Engineer: The target is a PepSY domain-containing protein from Planctomycetota, possibly just one domain of it. Its site combines a helix, the loop leading into it and nearby strands.

Target sequence: MATTAKIALAVEIAERSVAENGYRHGPCIAARMVGATTDRWEVELAYDGCTGRSATTDPPSIVLKVDLDTEQVTSVELM

Starting minibinder, 74 residues: MRVTDEIRELIIEASYANEMREQRRDLEKVARFAKENGISADELKEIVREVDADEDPRIYRVYWRELRRAFLAQ

Computed backbone of the complex, before any changes:
Amino acid sequence: MATTAKIALAVEIAERSVAENGYRHGPCIAARMVGATTDRWEVELAYDGCTGRSATTDPPSIVLKVDLDTEQVTSVELM
Amino acid sequence: MRVTDEIRELIIEASYANEMREQRRDLEKVARFAKENGISADELKEIVREVDADEDPRIYRVYWRELRRAFLAQ
């Protein structure tokens, strides 16, 4: 395994999923390994929803759980 | 020791992070070292590419984005 694969791949999958569902996302706020394996990640992105959401003081975030074995988002939670 | 060898080692060390906050701290060290040694953004980009030569291009995109942000902030 090359040196950067896990975090970067998890973030890429999460960002692509949000974009494919027609939403814009802001920067990655956090990403961390969850559970006992390196294949499960939780990624938190700043989240603006579908287009037109105003920039207020505290925009919501979206938390995605990513499974690197399948390269799928397994859960999504709007915070 | 060669500057490029040391910056490769710093990049590799940053890759061991288990969370983004830790990785960002490590990438700030990489960025600071690069600036102190006159390494341009284009040179740094190529060094990262070389370290991850056989990796998925999606990985490179996110990792370089984080390092570039740290580099420009120095």

How do they fit together?

Analyst: All structures and outcomes here come from a predictive model rather than measurement, so real binding may differ. Binder helix 4 lays I59 and V62 against the target helix, while its arginines pair with target E12, E15 and E71. On binder helix 2, M20 rests against target I7, A30 and A31.

Engineer: Take binder substitutions D56→N and I59→S. Loop residue D56 has no steady contact, while I59 sits against target A5, A8 and L9. Is binding up, down or flat?

Analyst: Predicted to be far down, with no reliable bound arrangement. The pair removes a charge and a hydrophobic side chain, but neither can be blamed alone. The starting design stays.

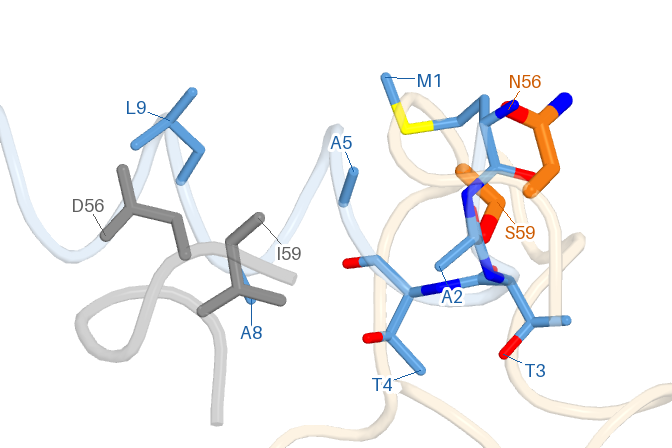
I59→S and D56→N are overlaid on the earlier pose near target A5, A8 and L9, with old side chains gray, new ones orange and target residues blue. These views use one predicted model apiece and draw its polar contacts as dashes; a bond that most other predictions lack is treated as absent in the text.

Engineer: Do I59→V and Y63→F improve recognition? Both are on helix 4, where I59 meets target A5, A8 and L9, and Y63 grazes target A8.

Analyst: No, predicted recognition worsens greatly, and the binder cannot be placed with confidence. Losing just a methyl group and a hydroxyl may be enough to disturb this helix's fit.

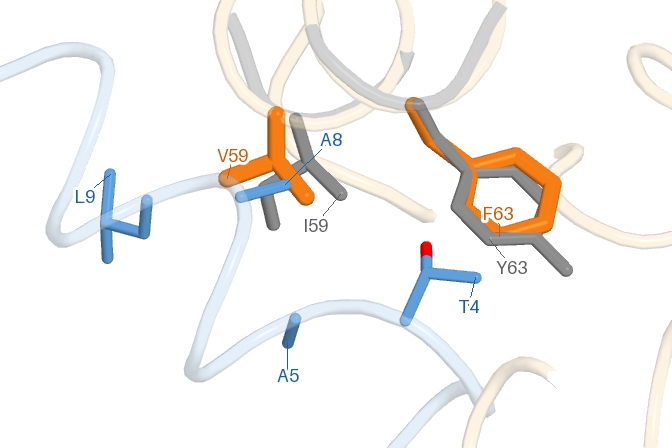
I59→V and Y63→F are overlaid on the earlier pose near target A5, A8 and L9.

Engineer: Is I59→S worth making alongside T4→R? Binder T4, on helix 1, has no lasting contact, and I59 still covers target A5, A8 and L9.

Analyst: Probably, yes. A gain in binding is predicted, making this the best design so far. S59 keeps target A8 and L9, while R4 finds no steady partner. Binder N18 gains a backbone hydrogen bond with target M33, and binder D56 reaches target L9. The binder may be settling differently, though the contacts don't explain why serine fares better in this pairing.

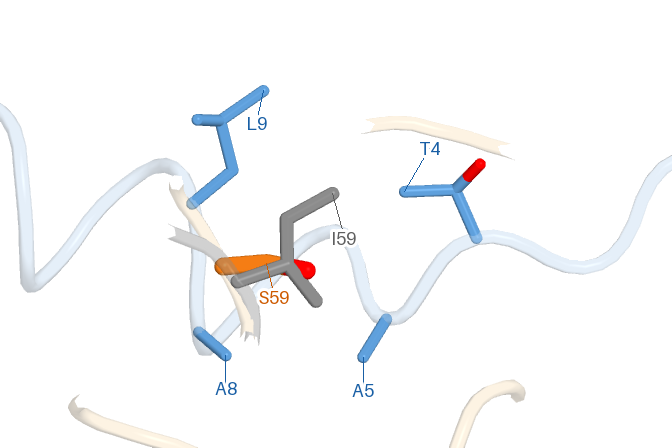
I59→S is shown beside target A5, A8 and L9.

Engineer: From there, would D56→R and R58→P be a gain or a loss? Both old residues touch target L9. Target E71 lies near the like-charged D56 and forms a salt bridge with R58.

Analyst: A large predicted loss, with no dependable pose. Proline cannot keep that bridge and may distort helix 4, although arginine at 56 could also contribute.

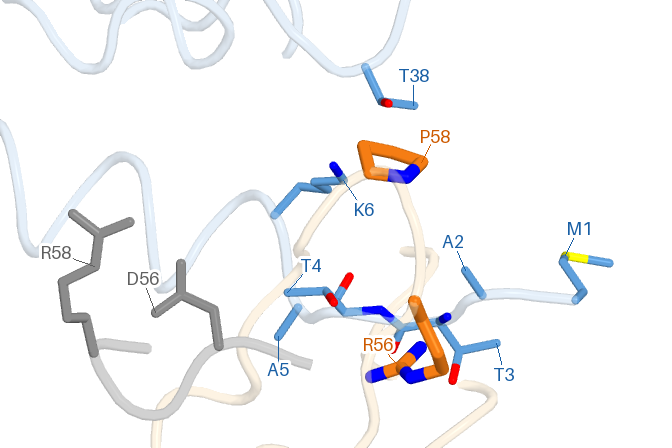
R58→P and D56→R are overlaid on the earlier pose near target T4, A5 and K6.

Engineer: Up, down or flat after Y16→F and D56→E? Y16, on helix 1, rests on target T3, and D56 lies by target L9 and E71.

Analyst: Sharply down in the prediction, leaving the placement uncertain. Glutamate might bring its charge closer to target E71, or the tyrosine hydroxyl might matter.

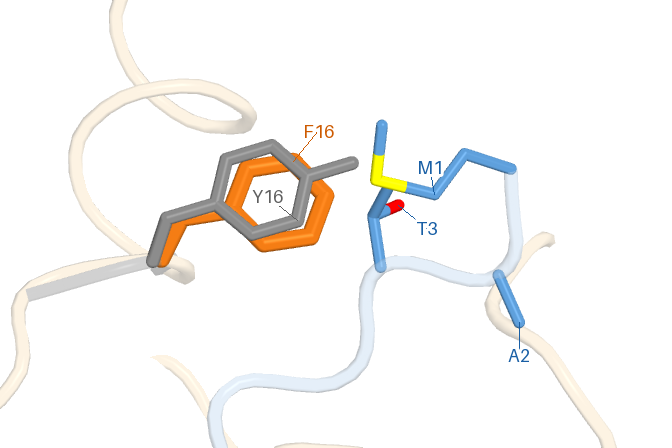
Y16→F is overlaid on the earlier pose near target M1, A2 and T3.

Engineer: Does recognition improve with S15→E and E19→R? S15, on helix 1, brushes target T4, A5 and K6. Loop residue E19 brushes target I7, A31 and R32.

Analyst: No, it is predicted to be much worse, and no convincing complex forms. Glutamate may crowd the target loop, while arginine could repel target R32.

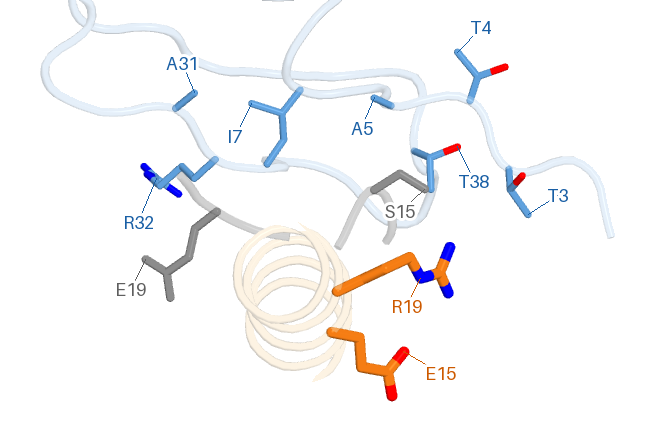
S15→E and E19→R are overlaid on the earlier pose near target T4, A5 and R32.

Engineer: Are S15→V, E19→K and R58→F worthwhile? They replace those same two lightly touching residues, plus the arginine that meets target L9 and E71.

Analyst: Probably not; modelled binding falls steeply, without a trustworthy pose. Phenylalanine cannot form the salt bridge, and lysine puts a positive charge near target R32. Either could hurt, as could valine's branching.

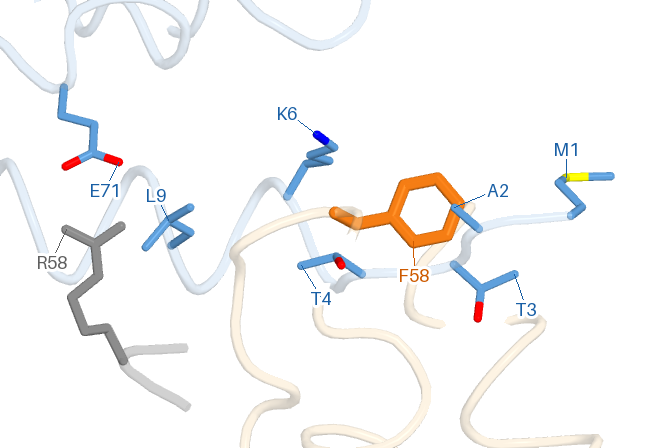
R58→F is overlaid on the earlier pose near target L9 and E71.

Engineer: Gain or loss for I12→E, R24→F and D56→S? I12, on helix 1, has no steady contact. R24, on helix 2, hydrogen-bonds to the backbone of target C28, and D56 touches target L9.

Analyst: A heavy loss is expected, with the docking unresolved. A phenyl ring cannot supply that hydrogen bond, and a charge at 12 might unsettle the binder's own fold.

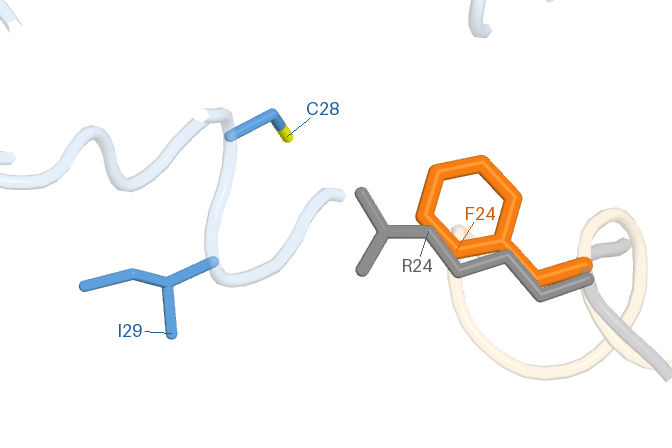
R24→F is overlaid on the earlier pose near target C28 and I29.

Engineer: Where does binding go with R2→S, in the opening loop, and D52→L, on helix 3? Neither old residue holds a target contact.

Analyst: Up, by prediction, and both carry forward. S2 has no steady partner, while L52 skims target T4 and A5. Binder S15 now leans on target T4, and binder S59 hydrogen-bonds to the backbone of target A5, though binder D56 and S59 lose their packing against target L9. Leucine may suit this uncharged patch better than aspartate, but its effect isn't isolated.

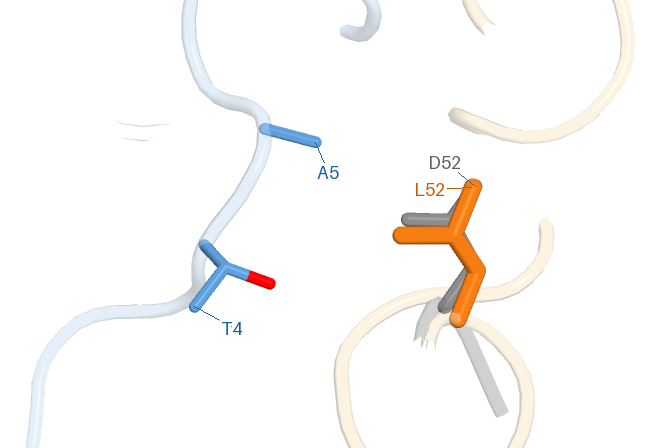
D52→L is shown beside target T4 and A5.

Engineer: Do E19→D, D42→S and D56→N give better recognition? E19 lies against target R32, D42 on helix 3 has no regular contact, and D56 grazes target T3 and L9.

Analyst: Yes, predicted recognition improves, giving a new best design so far. N56 hydrogen-bonds to the backbone of target T4 and A5 and touches target L9. Binder S59 trades its hydrogen bond for renewed contact with target L9. D19 keeps target R32, and S42 remains unengaged. Asparagine can donate hydrogen bonds that aspartate cannot, which plausibly helps. Yet N56 with S59 fares badly in the starting design, so the surrounding sequence seems to matter.

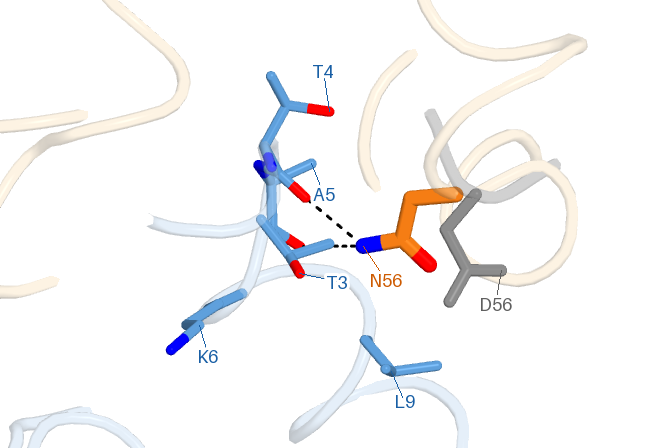
D56→N is shown beside target T4, A5 and L9.

Engineer: Are Q23→W and N56→W worth it? Q23, on helix 2, touches target I7, and N56 holds target T4, A5 and L9.

Analyst: Probably not; binding is predicted to fall, so neither is kept. W23 reaches target I7 and A8, but W56 has no stable contact, and binder S15 and Y16 lose contacts with the target loop. That looser grip probably outweighs new packing against target M33 and C28.

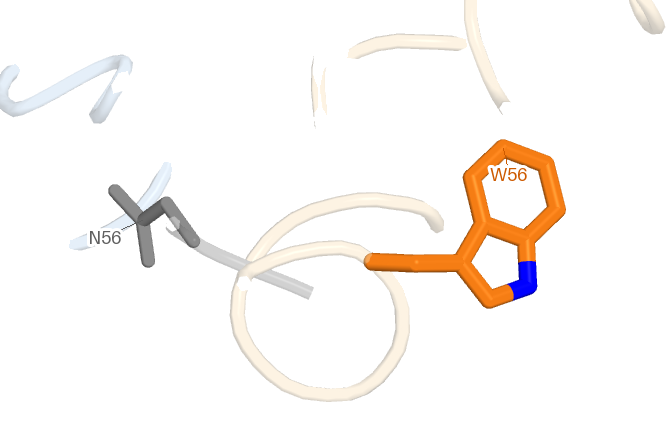
N56→W is shown with the old binder overlaid on the new pose.

Engineer: Up, down or flat with Y16→V and D19→W? Y16 covers target T3 and T4, and D19 meets target R32.

Analyst: Far down, the model predicts, with no clear placement. Valine may be too short to replace the ring, and tryptophan may be too bulky for the binder loop.

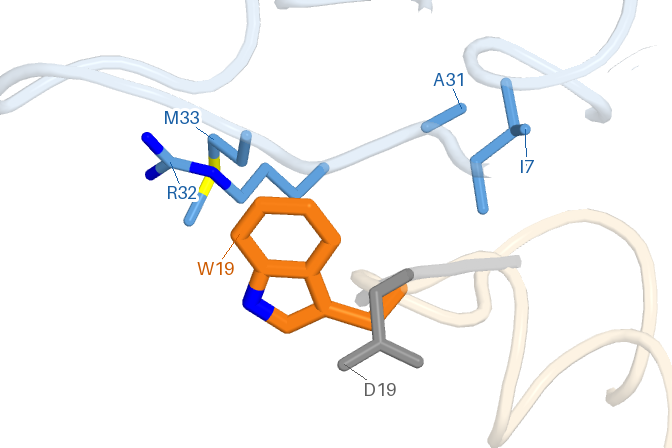
D19→W is overlaid on the earlier pose near target A31, R32 and M33.

Engineer: Is recognition better with Y16→H and N18→Y? Y16 again covers target T3 and T4, while loop residue N18 lightly touches target I7, R32, M33 and W41.

Analyst: No, it is expected to be far worse, and the pose is unreliable. Every variant replacing Y16 so far does poorly, which suggests tyrosine matters, although each includes another substitution.

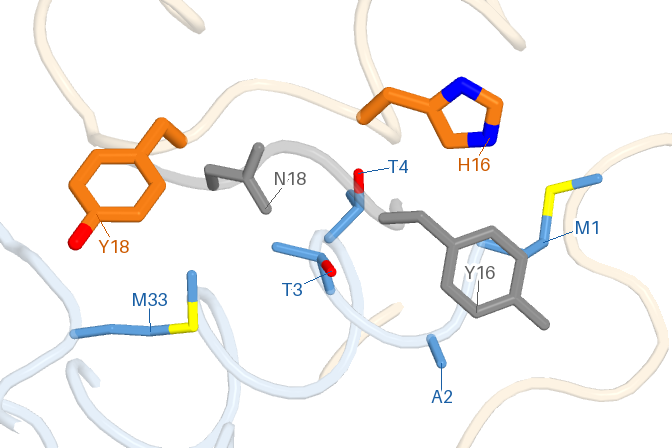
Y16→H and N18→Y are shown with target T3, T4 and M33.

Engineer: Would N18→K and Q23→L be a gain or a loss? N18 has those same glancing contacts, and Q23 sits on target I7.

Analyst: A predicted gain, and both join the best design so far. K18 lies against target M33, with a hydrogen bond between their backbones, and L23 keeps target I7. Leucine and the hydrocarbon stretch of lysine probably suit these nonpolar partners, though their contributions can't be separated.

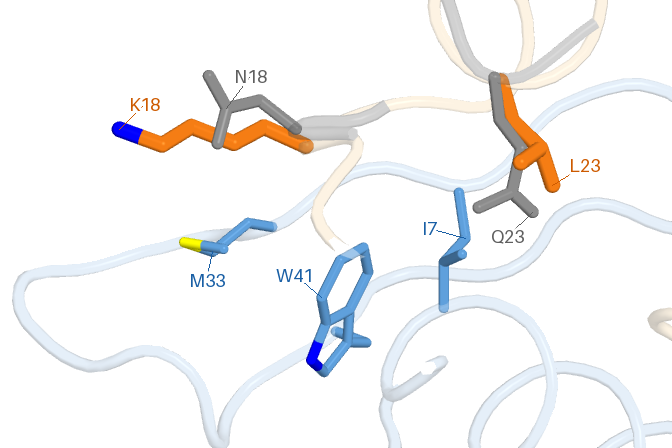
N18→K and Q23→L are shown with target I7, M33 and W41.

Engineer: Is it worth adding K18→M and L52→N? K18 holds target M33, and L52 skims target T4 and A5.

Analyst: Probably not; weaker binding is predicted. M18 preserves both interactions with target M33, but N52 only grazes target A5, and binder N56 loses its hydrogen bond to that residue. This points tentatively to position 52. K18 and L52 stay.

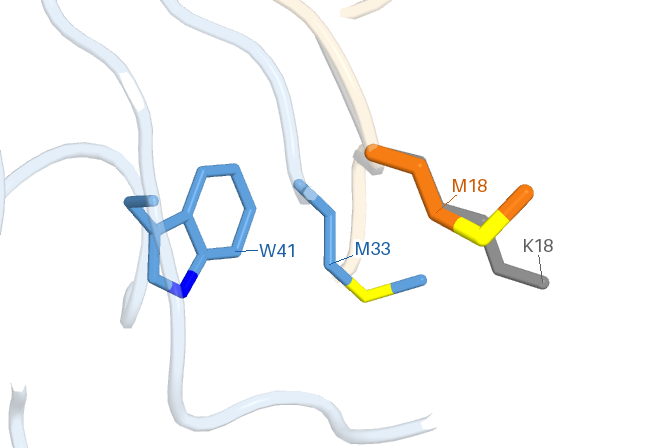
K18→M is shown beside target M33 and W41.

Engineer: Which way does binding move with K18→P and V62→Y? K18 bonds to target M33, and V62 nestles among target A8, V11 and E12.

Analyst: Far down in the prediction. The binder shifts, neither new residue keeps a steady contact, and binder S15 and Y16 lose interactions with the target loop. Proline lacks a backbone hydrogen to donate, and tyrosine may overfill valine's space.

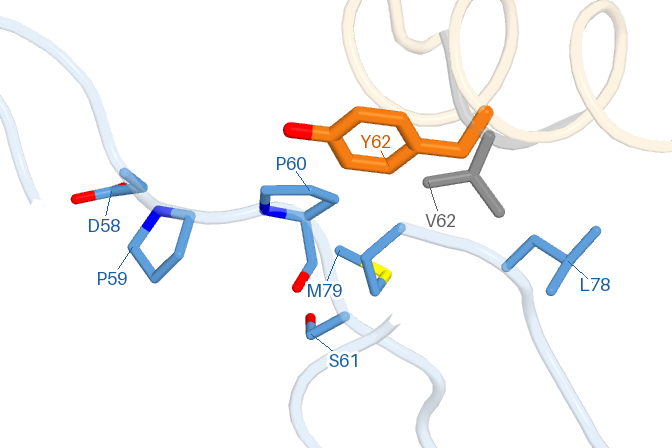
V62→Y is shown with the old binder overlaid on the new pose, alongside target D58, P59, P60 and S61.

Engineer: Do S15→V, Y16→N and M20→F improve recognition? S15 hydrogen-bonds to target A5, and Y16 touches target T4. M20 contacts target I7, A30 and A31, sharing a backbone hydrogen bond with the last.

Analyst: No, modelled recognition drops greatly, with no credible pose. Valine removes a hydroxyl, asparagine removes a ring, and rigid phenylalanine may not fit where methionine bends. Any could contribute.

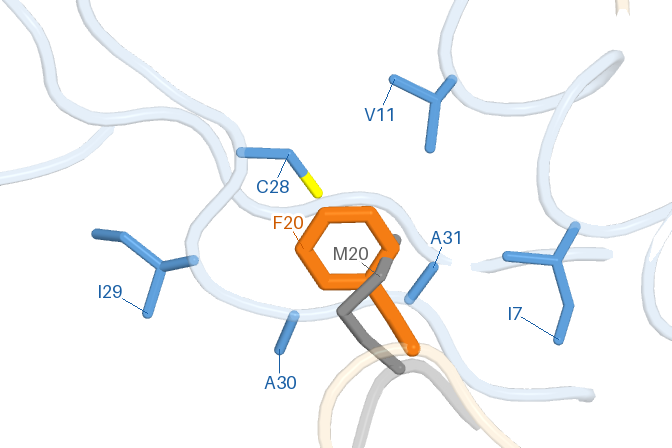
M20→F is shown with target I7, V11, A30 and A31.

Engineer: What about M20→I and R24→Y, are they worthwhile? M20 fills that patch around target I7, and R24 bonds to the backbone of target C28.

Analyst: Probably not; a large fall in binding is predicted, and the arrangement is uncertain. Isoleucine branches near the backbone and may fit poorly, while tyrosine may not reproduce arginine's hydrogen bond.

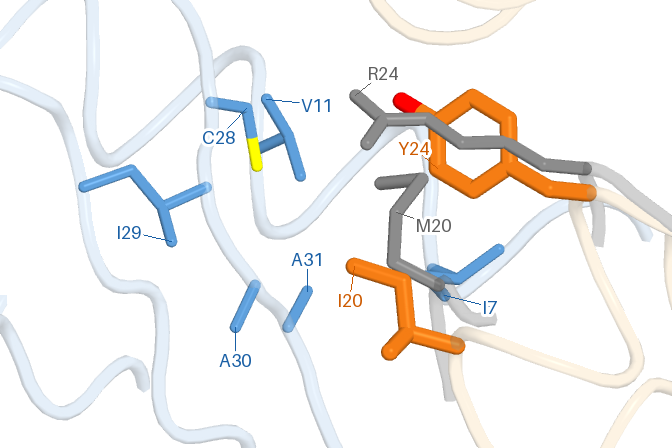
M20→I and R24→Y are overlaid on the earlier pose near target I7, C28 and A31.

Engineer: Gain or loss with L52→P and S59→N? L52 brushes target T4 and A5, and S59 sits against target A8 and L9.

Analyst: A large computed loss, without a well-defined complex. Proline may disrupt helix 3, and asparagine's amide may sit badly against that nonpolar surface. Neither is kept.

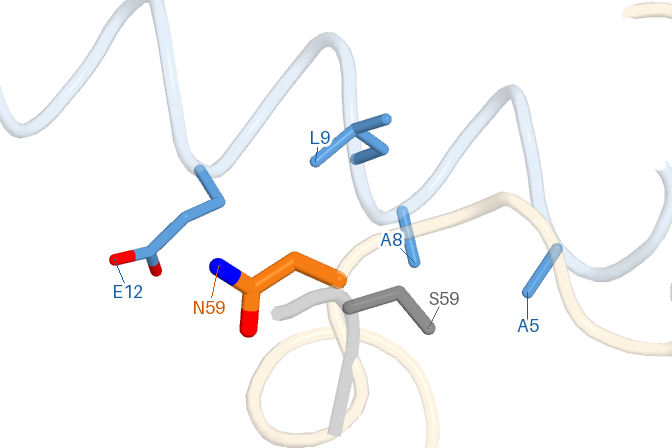
S59→N is overlaid on the earlier pose near target A8, L9 and E12.

Engineer: Which design ranks best overall?

Analyst: The variant combining R2→S, T4→R, N18→K, E19→D, Q23→L, D42→S, D52→L, D56→N and I59→S. Its predicted binding is far better than the starting design's, and its interface is modelled with confidence.

Final sequence: MSVRDEIRELIIEASYAKDMRELRRDLEKVARFAKENGISASELKEIVREVLADENPRSYRVYWRELRRAFLAQ

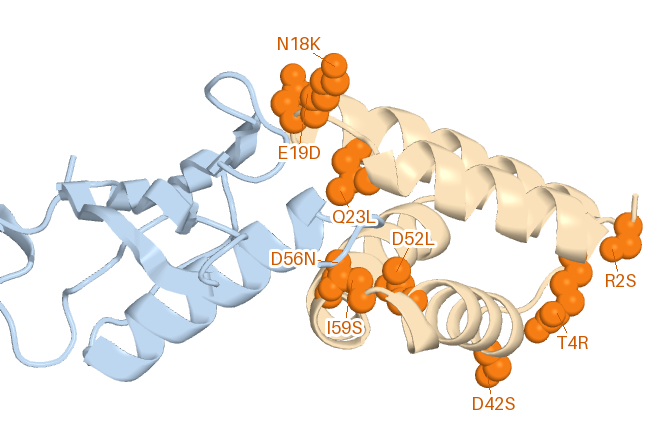
The final complex shows the target in pale blue and the binder in pale orange, with side chains that differ from the start as orange spheres.

Engineer: What does this target want from a binder?

Analyst: The predictions favor backbone hydrogen bonds around a snug nonpolar patch. At the target's T4 and A5 loop, that means compact polar residues, binder S15 and N56, with aromatic Y16 and nonpolar L52 alongside. Along the target strand, binder K18 and M20 offer flexible side chains and backbone pairing with target M33 and A31. Nearby, binder D19 meets target R32, binder L23 covers target I7, and binder R24 bonds to target C28.

Against the target helix, they favor small side chains at binder S59 and V62, flanked by Y63, with binder R58, R61 and R65 matching the negative charges of target E71, E12 and E15.

They disfavor variants with prolines in or beside the interface, aromatic replacements at binder positions 20, 24, 56, 58 or 62, or positive charge at 19. These substitutions all come in combinations, so each preference is an inference that may depend on the rest of the sequence.